Client: Which surface of the target does this minibinder cover? The target is a phage head-tail connector protein from Eubacteriales.

Target sequence: MTLEEVKAYLRIDEDADDAILEMMMQATEGYIKSSVGAFDPENYRVRMLYFLIMQDFYENRVLIVKESDKQRLAHVVGSIVLQLQAEELQKEDPEWTSENSISESHS

Starting binder, 73 residues: HDPPLPGETPEERRERRLKKRLAKRIREGAGGHVRKLLVAAEKTDDPEAKRLVEYMAALFARLAAYALSQLAQ

Folding the sequences together gives this model.
């Protein structure tokens, strides 16, 4: 994702927060890479997850946090992360799916 | 080695093993990312930047904990 895309999504017309936004962008990408195992900015679920987190950071940068809002965010994020992890396992370990086939005999 | 549980179908085994691998990735990968952010916060002198990095680390820790709880179901 680019700073332009982030600013367009968040409807930011100014440059005052560019440094803060870039810091949030790096942290968000790092979380997705660490949780999922990859970061494909063209994947629509990666984009959805990235912008959900970015919106939370930008709206709540002053640390006024309601627990109910964080529970809803965590549920949505958790569902998307699991979907992306499954996709990455298929790419990285196609043999995993083959090993679990009931028609195969390995040992 | 992770043998099938009694009465477990091949699909159930695949899902169980998948959940275990996903949980490990979240615990080790996301946990490492959170610790890295906390170290960065310690090195940051600007109070606003420090508070932001600490907020981000706290959010990611909550997200990781929630995802792990979902995998345990």
């Amino acid at each position: 994702m680019t700073l332009e895309e982030v600013k367009a999504y968040l409807r930011i017309d100014e440059d005052a927060d560019d440094a803060i936004l870039e810091m949030m962008m790096q942290a968000t990408e790092g979380y997705i890479k660490s949780s999922v195992g990859a970061f494909d900015p063209e994947n629509y679920r990666v984009r959805m997850l990235y912008f959900l987190i970015m919106q939370d950071f930008y709206e709540n940068r002053v640390l006024i946090v309601k627990e109910s809002d964080k529970q809803r965010l965590a549920h949505v994020v958790g569902s998307i992360v699991l979907q992306l992890q499954a996709e990455e396992l298929q790419k990285e370990d196609p043999e995993w799916t083959s090993e679990n086939s009931i028609s195969e005999s390995h040992s | 080695h992770d043998p099938p549980l009694p009465g477990e179908t091949p699909e159930e085994r695949r899902e169980r093993r998948l959940k275990k691998r996903l949980a490990k990735r979240i615990r080790e990968g996301a946990g490492g990312h959170v610790r890295k952010l906390l170290v960065a916060a310690e090195k940051t002198d600007d109070p606003e930047a420090k508070r932001l990095v600490e907020y981000m680390a706290a959010l990611f820790a909550r997200l990781a904990a929630y995802a792990l709880s979902q995998l345990a179901q």

Consultant: It covers a mostly helical face. The binder's first helix lies against the target's Tyr31, Ser35 and the stretch from Leu82 to Trp96, while its second runs across Met24, Phe57, Tyr31 and Ala74. Nothing here is measured: the structures and all effects on binding are computed.

Client: The start is our baseline. Its Met56 rests on target Met23, Met24, Ala27 and Phe57, and its Phe60 on Ala27, Tyr31, Ile53 and Phe57. Where does a variant with Met56 to Val and Phe60 to Ser stand for binding?

Consultant: Far behind the baseline, by prediction. It has no reliably modelled position on the target, so its contacts are unknown. Shrinking both side chains probably leaves a hydrophobic patch unfilled, though this step cannot divide the blame.

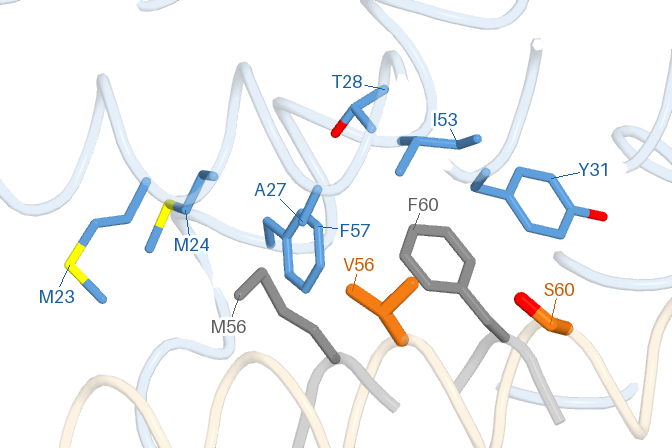
Binder Met56 to Val and Phe60 to Ser, with old side chains gray, new ones orange, and target residues including Met24, Tyr31 and Phe57 blue. Each close-up shows one of several predicted models, with close polar atoms joined by dashes; some don't hold up in repeat predictions, and the text doesn't count them.

Client: Binder Leu52 touches target Ile20, Met23 and Met24. Binder Tyr55 hydrogen-bonds to Asp56 and Lys70 and lies against Phe57 and Asn60. How does Leu52 to Ile with Tyr55 to Trp look?

Consultant: Poor; predicted binding deteriorates, and the bound arrangement is uncertain. Tryptophan lacks tyrosine's hydroxyl and isoleucine branches closer to the backbone, so either might spoil the fit.

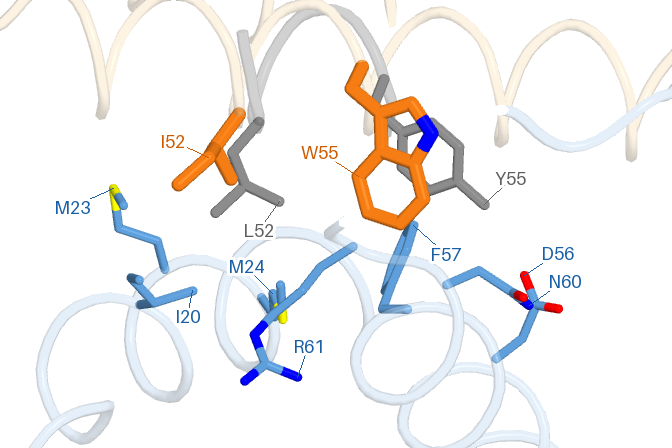
Binder Leu52 to Ile and Tyr55 to Trp, beside target Met23, Met24, Asp56 and Phe57.

Client: Take binder Phe60 to Val alone, where the ring meets target Ala27, Tyr31, Ile53 and Phe57. Stronger or weaker?

Consultant: Much weaker, the prediction says, with no dependable placement of the binder. Valine is hydrophobic too, which suggests that this site needs the size or shape of the ring.

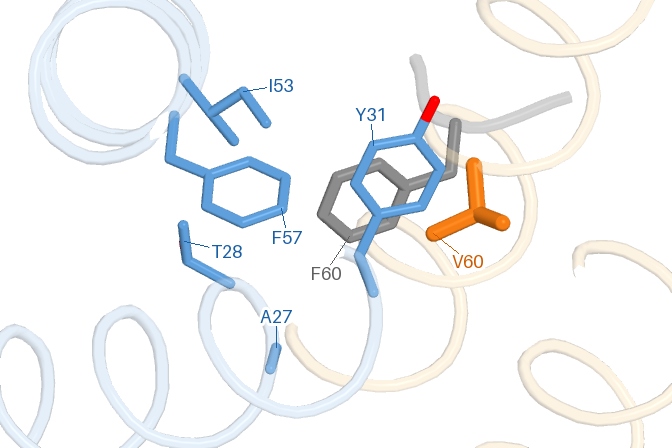
Binder Phe60 to Val, among target Ala27, Tyr31, Ile53 and Phe57.

Client: In the first helix, binder Leu22 sits against target Leu82, Gln85 and Leu89. If I introduce Leu22 to Gln, does binding go down?

Consultant: No, predicted binding goes up greatly, and this becomes the baseline. Gln22 hydrogen-bonds to the backbone of Leu82, and to Gln85 through both side chain and backbone. Its amide likely satisfies polar groups that leucine can only cover. Elsewhere, binder Gln70 gains contact with target Gly78 and Ser79.

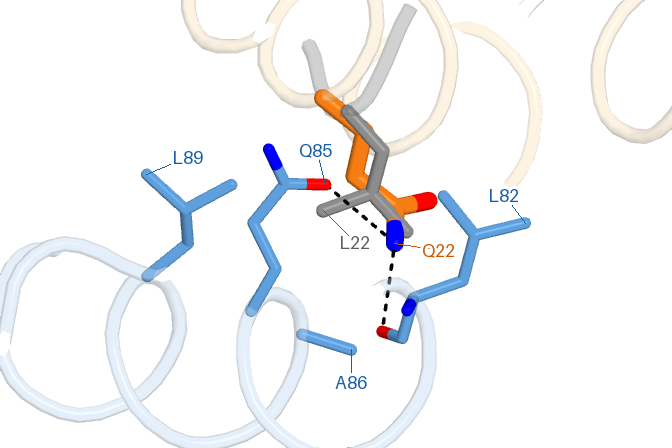
Binder Leu22 to Gln, near target Leu82, Gln85 and Leu89.

Client: Briefly, what about binder Gln22 to Met, replacing the amide that bonds to target Leu82 and Gln85?

Consultant: It impairs predicted binding, so Gln22 stays. Methionine nestles against Leu82, Gln85, Ala86 and Leu89 and keeps the backbone bond to Gln85, but the side-chain hydrogen bonds vanish. Packing apparently cannot replace them.

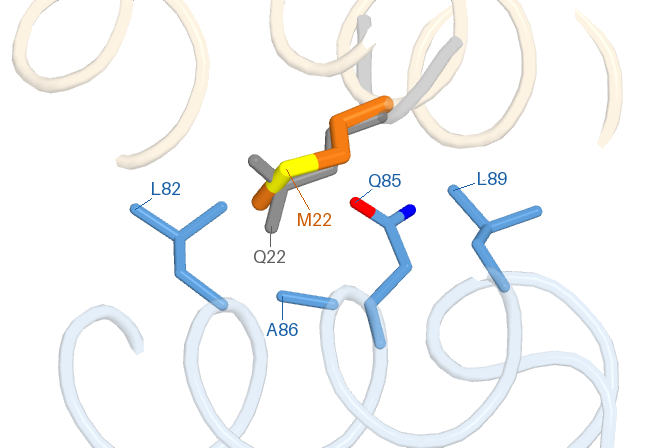
Binder Gln22 to Met, near target Leu82, Gln85, Ala86 and Leu89.

Client: In the second helix, binder Leu63 contacts target Tyr31, Ala74 and Val77. Might Leu63 to Ile bind more poorly?

Consultant: Yes, poorer binding is expected. Isoleucine touches the same residues, so those contacts do not explain it. Its branching may shift its neighbours: binder Ala64, for example, loses a backbone hydrogen bond to target Tyr31, while binder Phe60 gains one.

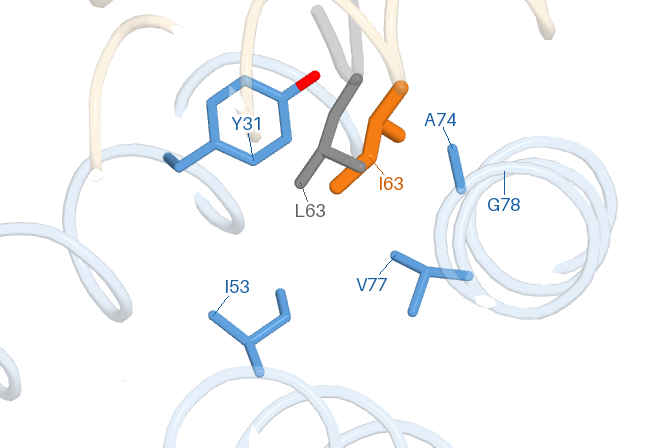
Binder Leu63 to Ile, facing target Tyr31, Ala74 and Val77.

Client: Binder Arg62 forms a salt bridge with target Glu67 and leans on Lys70. Where does Arg62 to Ala stand against the baseline?

Consultant: About level in predicted binding, and the baseline keeps arginine. Alanine makes no lasting contact, so the bridge seems to add little, as is common for charges that water can reach.

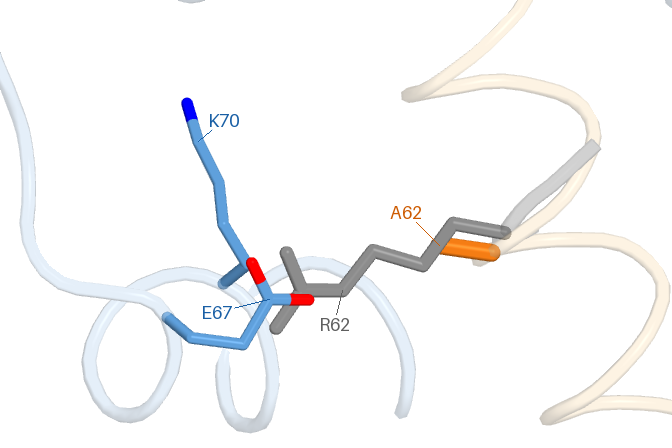
Binder Arg62 to Ala, with target Glu67 and Lys70.

Client: Binder Ala64 hydrogen-bonds to target Tyr31 through its backbone. How does Ala64 to Asn look?

Consultant: Promising: computed binding improves, and Asn64 joins Gln22 in the baseline. The asparagine side chain both hydrogen-bonds to Tyr31 and lies against it, plausibly securing a ring that has polar as well as hydrophobic needs. A backbone bond also appears between binder Ala30 and target Ser34.

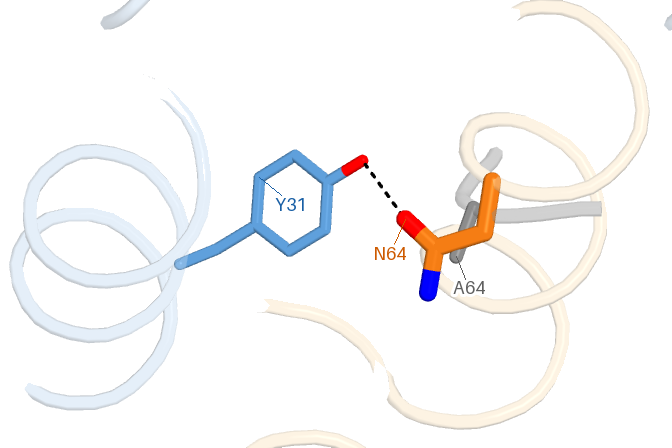
Binder Ala64 to Asn, beside target Tyr31.

Client: Gly29, in the binder's first helix, only grazes target Ser34. Pick the word for Gly29 to Tyr: stronger or weaker?

Consultant: Weaker, as modelled. Tyrosine does settle against Ser34, but binder Ala30 loses its backbone bond to that residue, and binder Arg25 its bond to the backbone of target Val36. The added bulk may disturb a close approach between the chains.

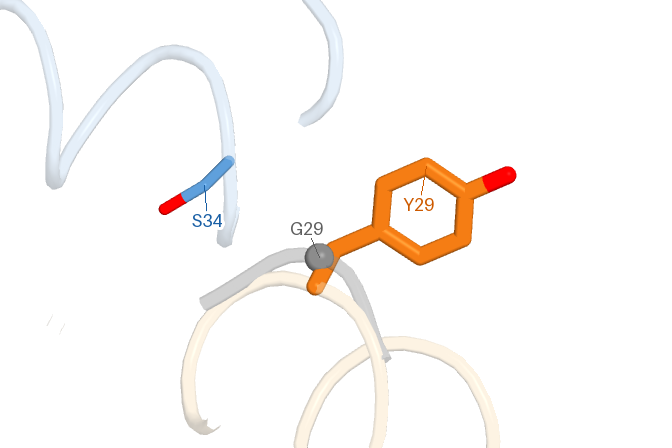
Binder Gly29 to Tyr, beside target Ser34.

Client: Binder Tyr66 covers target Ala74, His75 and Gly78, with a hydrogen bond to His75. If I introduce Tyr66 to Ile, does binding go down?

Consultant: Yes, it is predicted to drop. Isoleucine still reaches Ala74 and His75, but its side chain cannot hydrogen-bond to the histidine, which is a likely cause.

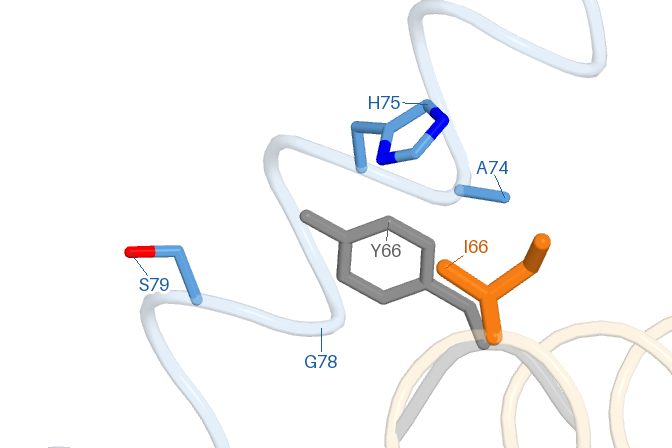
Binder Tyr66 to Ile, near target Ala74, His75 and Gly78.

Client: Binder Leu63 lies on target Tyr31, Ala74 and Val77, and binder Tyr66 has that His75 bond. Briefly: Leu63 to Ile with Tyr66 to Gln, and binding?

Consultant: The pair improves predicted binding, and both mutations enter the baseline. Ile63 keeps leucine's partners, while Gln66 touches Ala74 and preserves the His75 bond. Binder Gln70 also engages His75, and binder Arg13 forms a salt bridge with target Glu95. A slimmer polar residue at 66 may suit this spot. Still, Gln66 is never seen alone, and Ile63 alone does worse on a baseline lacking Asn64, so the credit belongs to the pair.

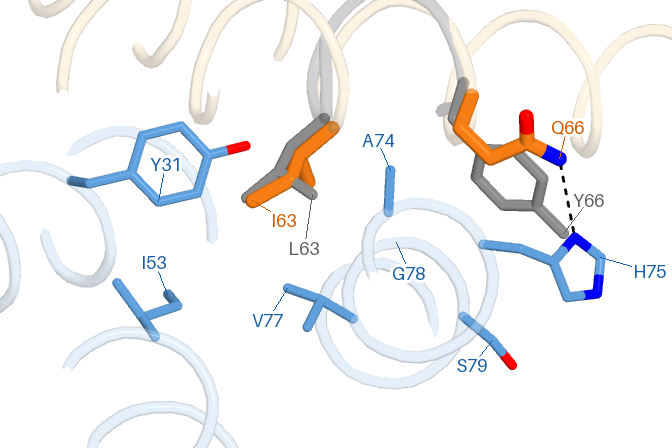
Binder Leu63 to Ile and Tyr66 to Gln, with target Tyr31, Ala74, His75 and Val77.

Client: Binder Arg51 bonds to the backbone of target Arg61 in the starting design, but has no stable partner in this baseline. Might Arg51 to Glu bind more poorly?

Consultant: No; predicted binding is similar, and Arg51 stays. Glutamate finds no stable partner either, which probably explains why reversing the charge matters so little.

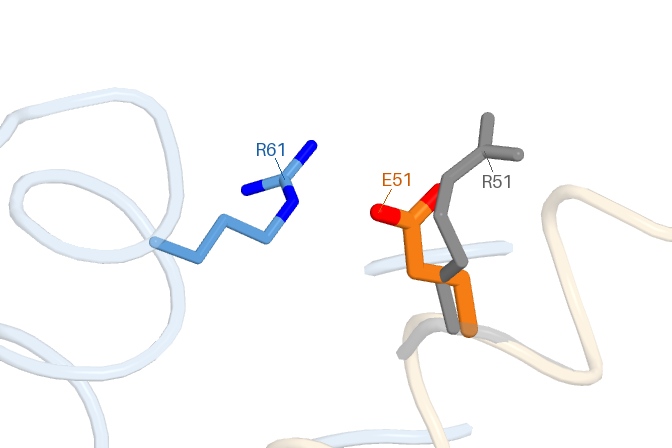
Binder Arg51 to Glu, with target Arg61.

Client: Binder Gly29 skims target Ser34, while binder Tyr55 hydrogen-bonds to Asp56 and rests on it, Phe57 and Asn60. Where does Gly29 to Asn with Tyr55 to Pro stand?

Consultant: Far behind the baseline in the prediction. Asn29 bonds to the backbone of Ser34, but Pro55 has no consistent hold on the target. Proline removes the aromatic contacts and may distort the second helix, although a cost from Asn29 cannot be excluded.

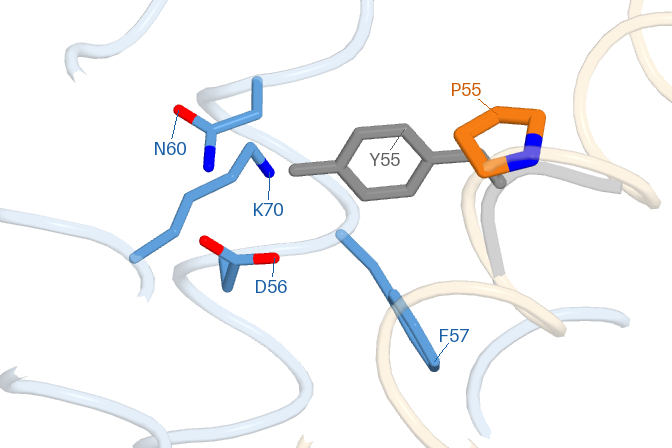
Binder Tyr55 to Pro, near target Asp56, Phe57 and Asn60.

Client: Binder Gln66 touches target Ala74 and hydrogen-bonds to His75. How does Gln66 to Trp look?

Consultant: Poor; modelled binding declines. Tryptophan spreads over His75, Gly78 and Ser79 without the hydrogen bond, and binder Gln70 loses its packing on His75 and its bond to that backbone. As with isoleucine here, covering the histidine seems less useful than bonding to it.

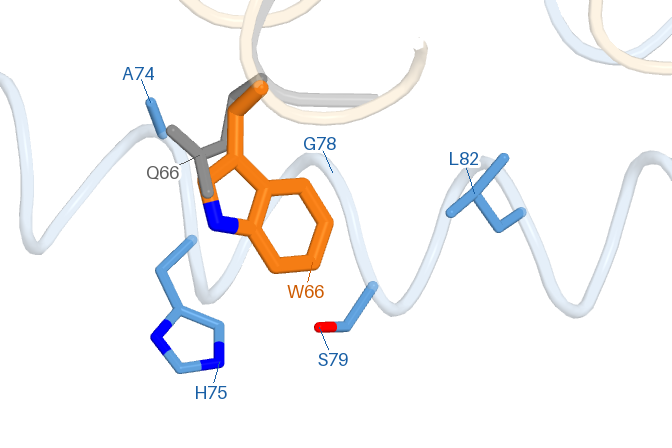
Binder Gln66 to Trp, near target His75, Gly78 and Ser79.

Client: In the first helix, binder Arg21 lies on target Leu89 and forms a salt bridge with Asp93. Is Arg21 to Tyr stronger or weaker?

Consultant: Neither; the predictions are about equal, so Arg21 remains. Tyrosine keeps the Leu89 contact, but the Asp93 bridge goes, as do those from binder Arg13 and Arg17 to target Glu95. Either these charge pairs contribute little, or new packing, such as binder Ile63 on target Ile53, compensates.

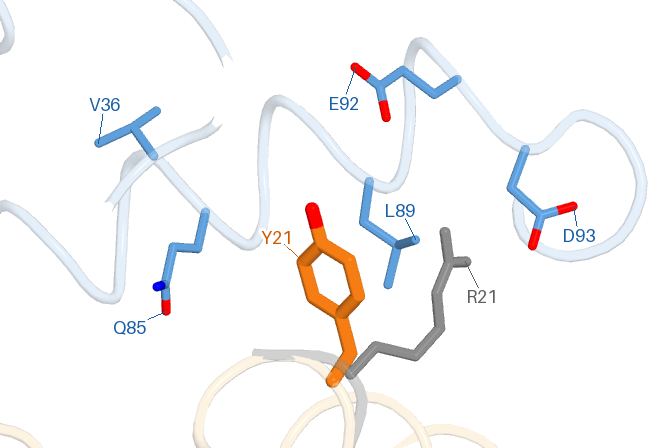
Binder Arg21 to Tyr, near target Leu89, Glu92 and Asp93.

Client: Binder Ile63 sits against target Tyr31, Ala74 and Val77. If I introduce Ile63 to Glu, does binding go down?

Consultant: Yes, predicted binding drops steeply. Glutamate stays beside Ala74 and Val77 but loses Tyr31. The probable cost is stripping water from a charged group in hydrophobic surroundings.

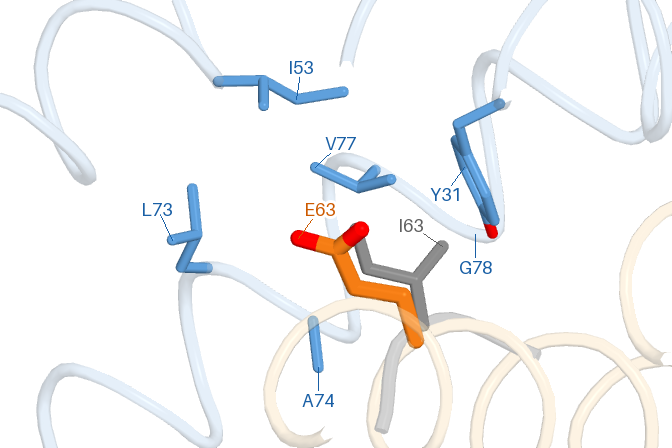
Binder Ile63 to Glu, facing target Tyr31, Ala74 and Val77.

Client: Which variant ranks highest overall?

Consultant: The one carrying Leu22 to Gln, Leu63 to Ile, Ala64 to Asn and Tyr66 to Gln. It is predicted to bind far better than the start, with a confidently modelled interface.

Its sequence: HDPPLPGETPEERRERRLKKRQAKRIREGAGGHVRKLLVAAEKTDDPEAKRLVEYMAALFARINAQALSQLAQ

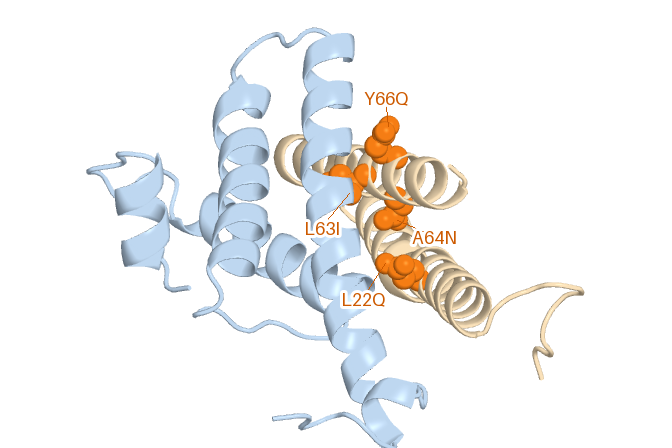
The whole final complex, with the target pale blue, the binder pale orange, and side chains that differ from the start as orange spheres.

Client: So what does this target want from a binder?

Consultant: The predictions favor a hydrophobic centre on the binder's second helix: a large ring at 60 against target Tyr31, Ile53 and Phe57, and a nonpolar side chain at 63 against Ala74 and Val77. Binder Leu52, Tyr55 and Met56 look worth keeping, though they change only in paired mutations.

Around that centre, they favor side chains that hydrogen-bond: binder Gln22 to target Leu82 and Gln85, Asn64 to target Tyr31, and Gln66, in company with Ile63, to target His75. The binder's arginines at 21, 51 and 62 each tolerate the replacement tried.

They argue against a small side chain at 60, a negative charge at 63, bulk at 29, and residues at 22 or 66 that only pack. Proline within the second helix is probably best avoided too.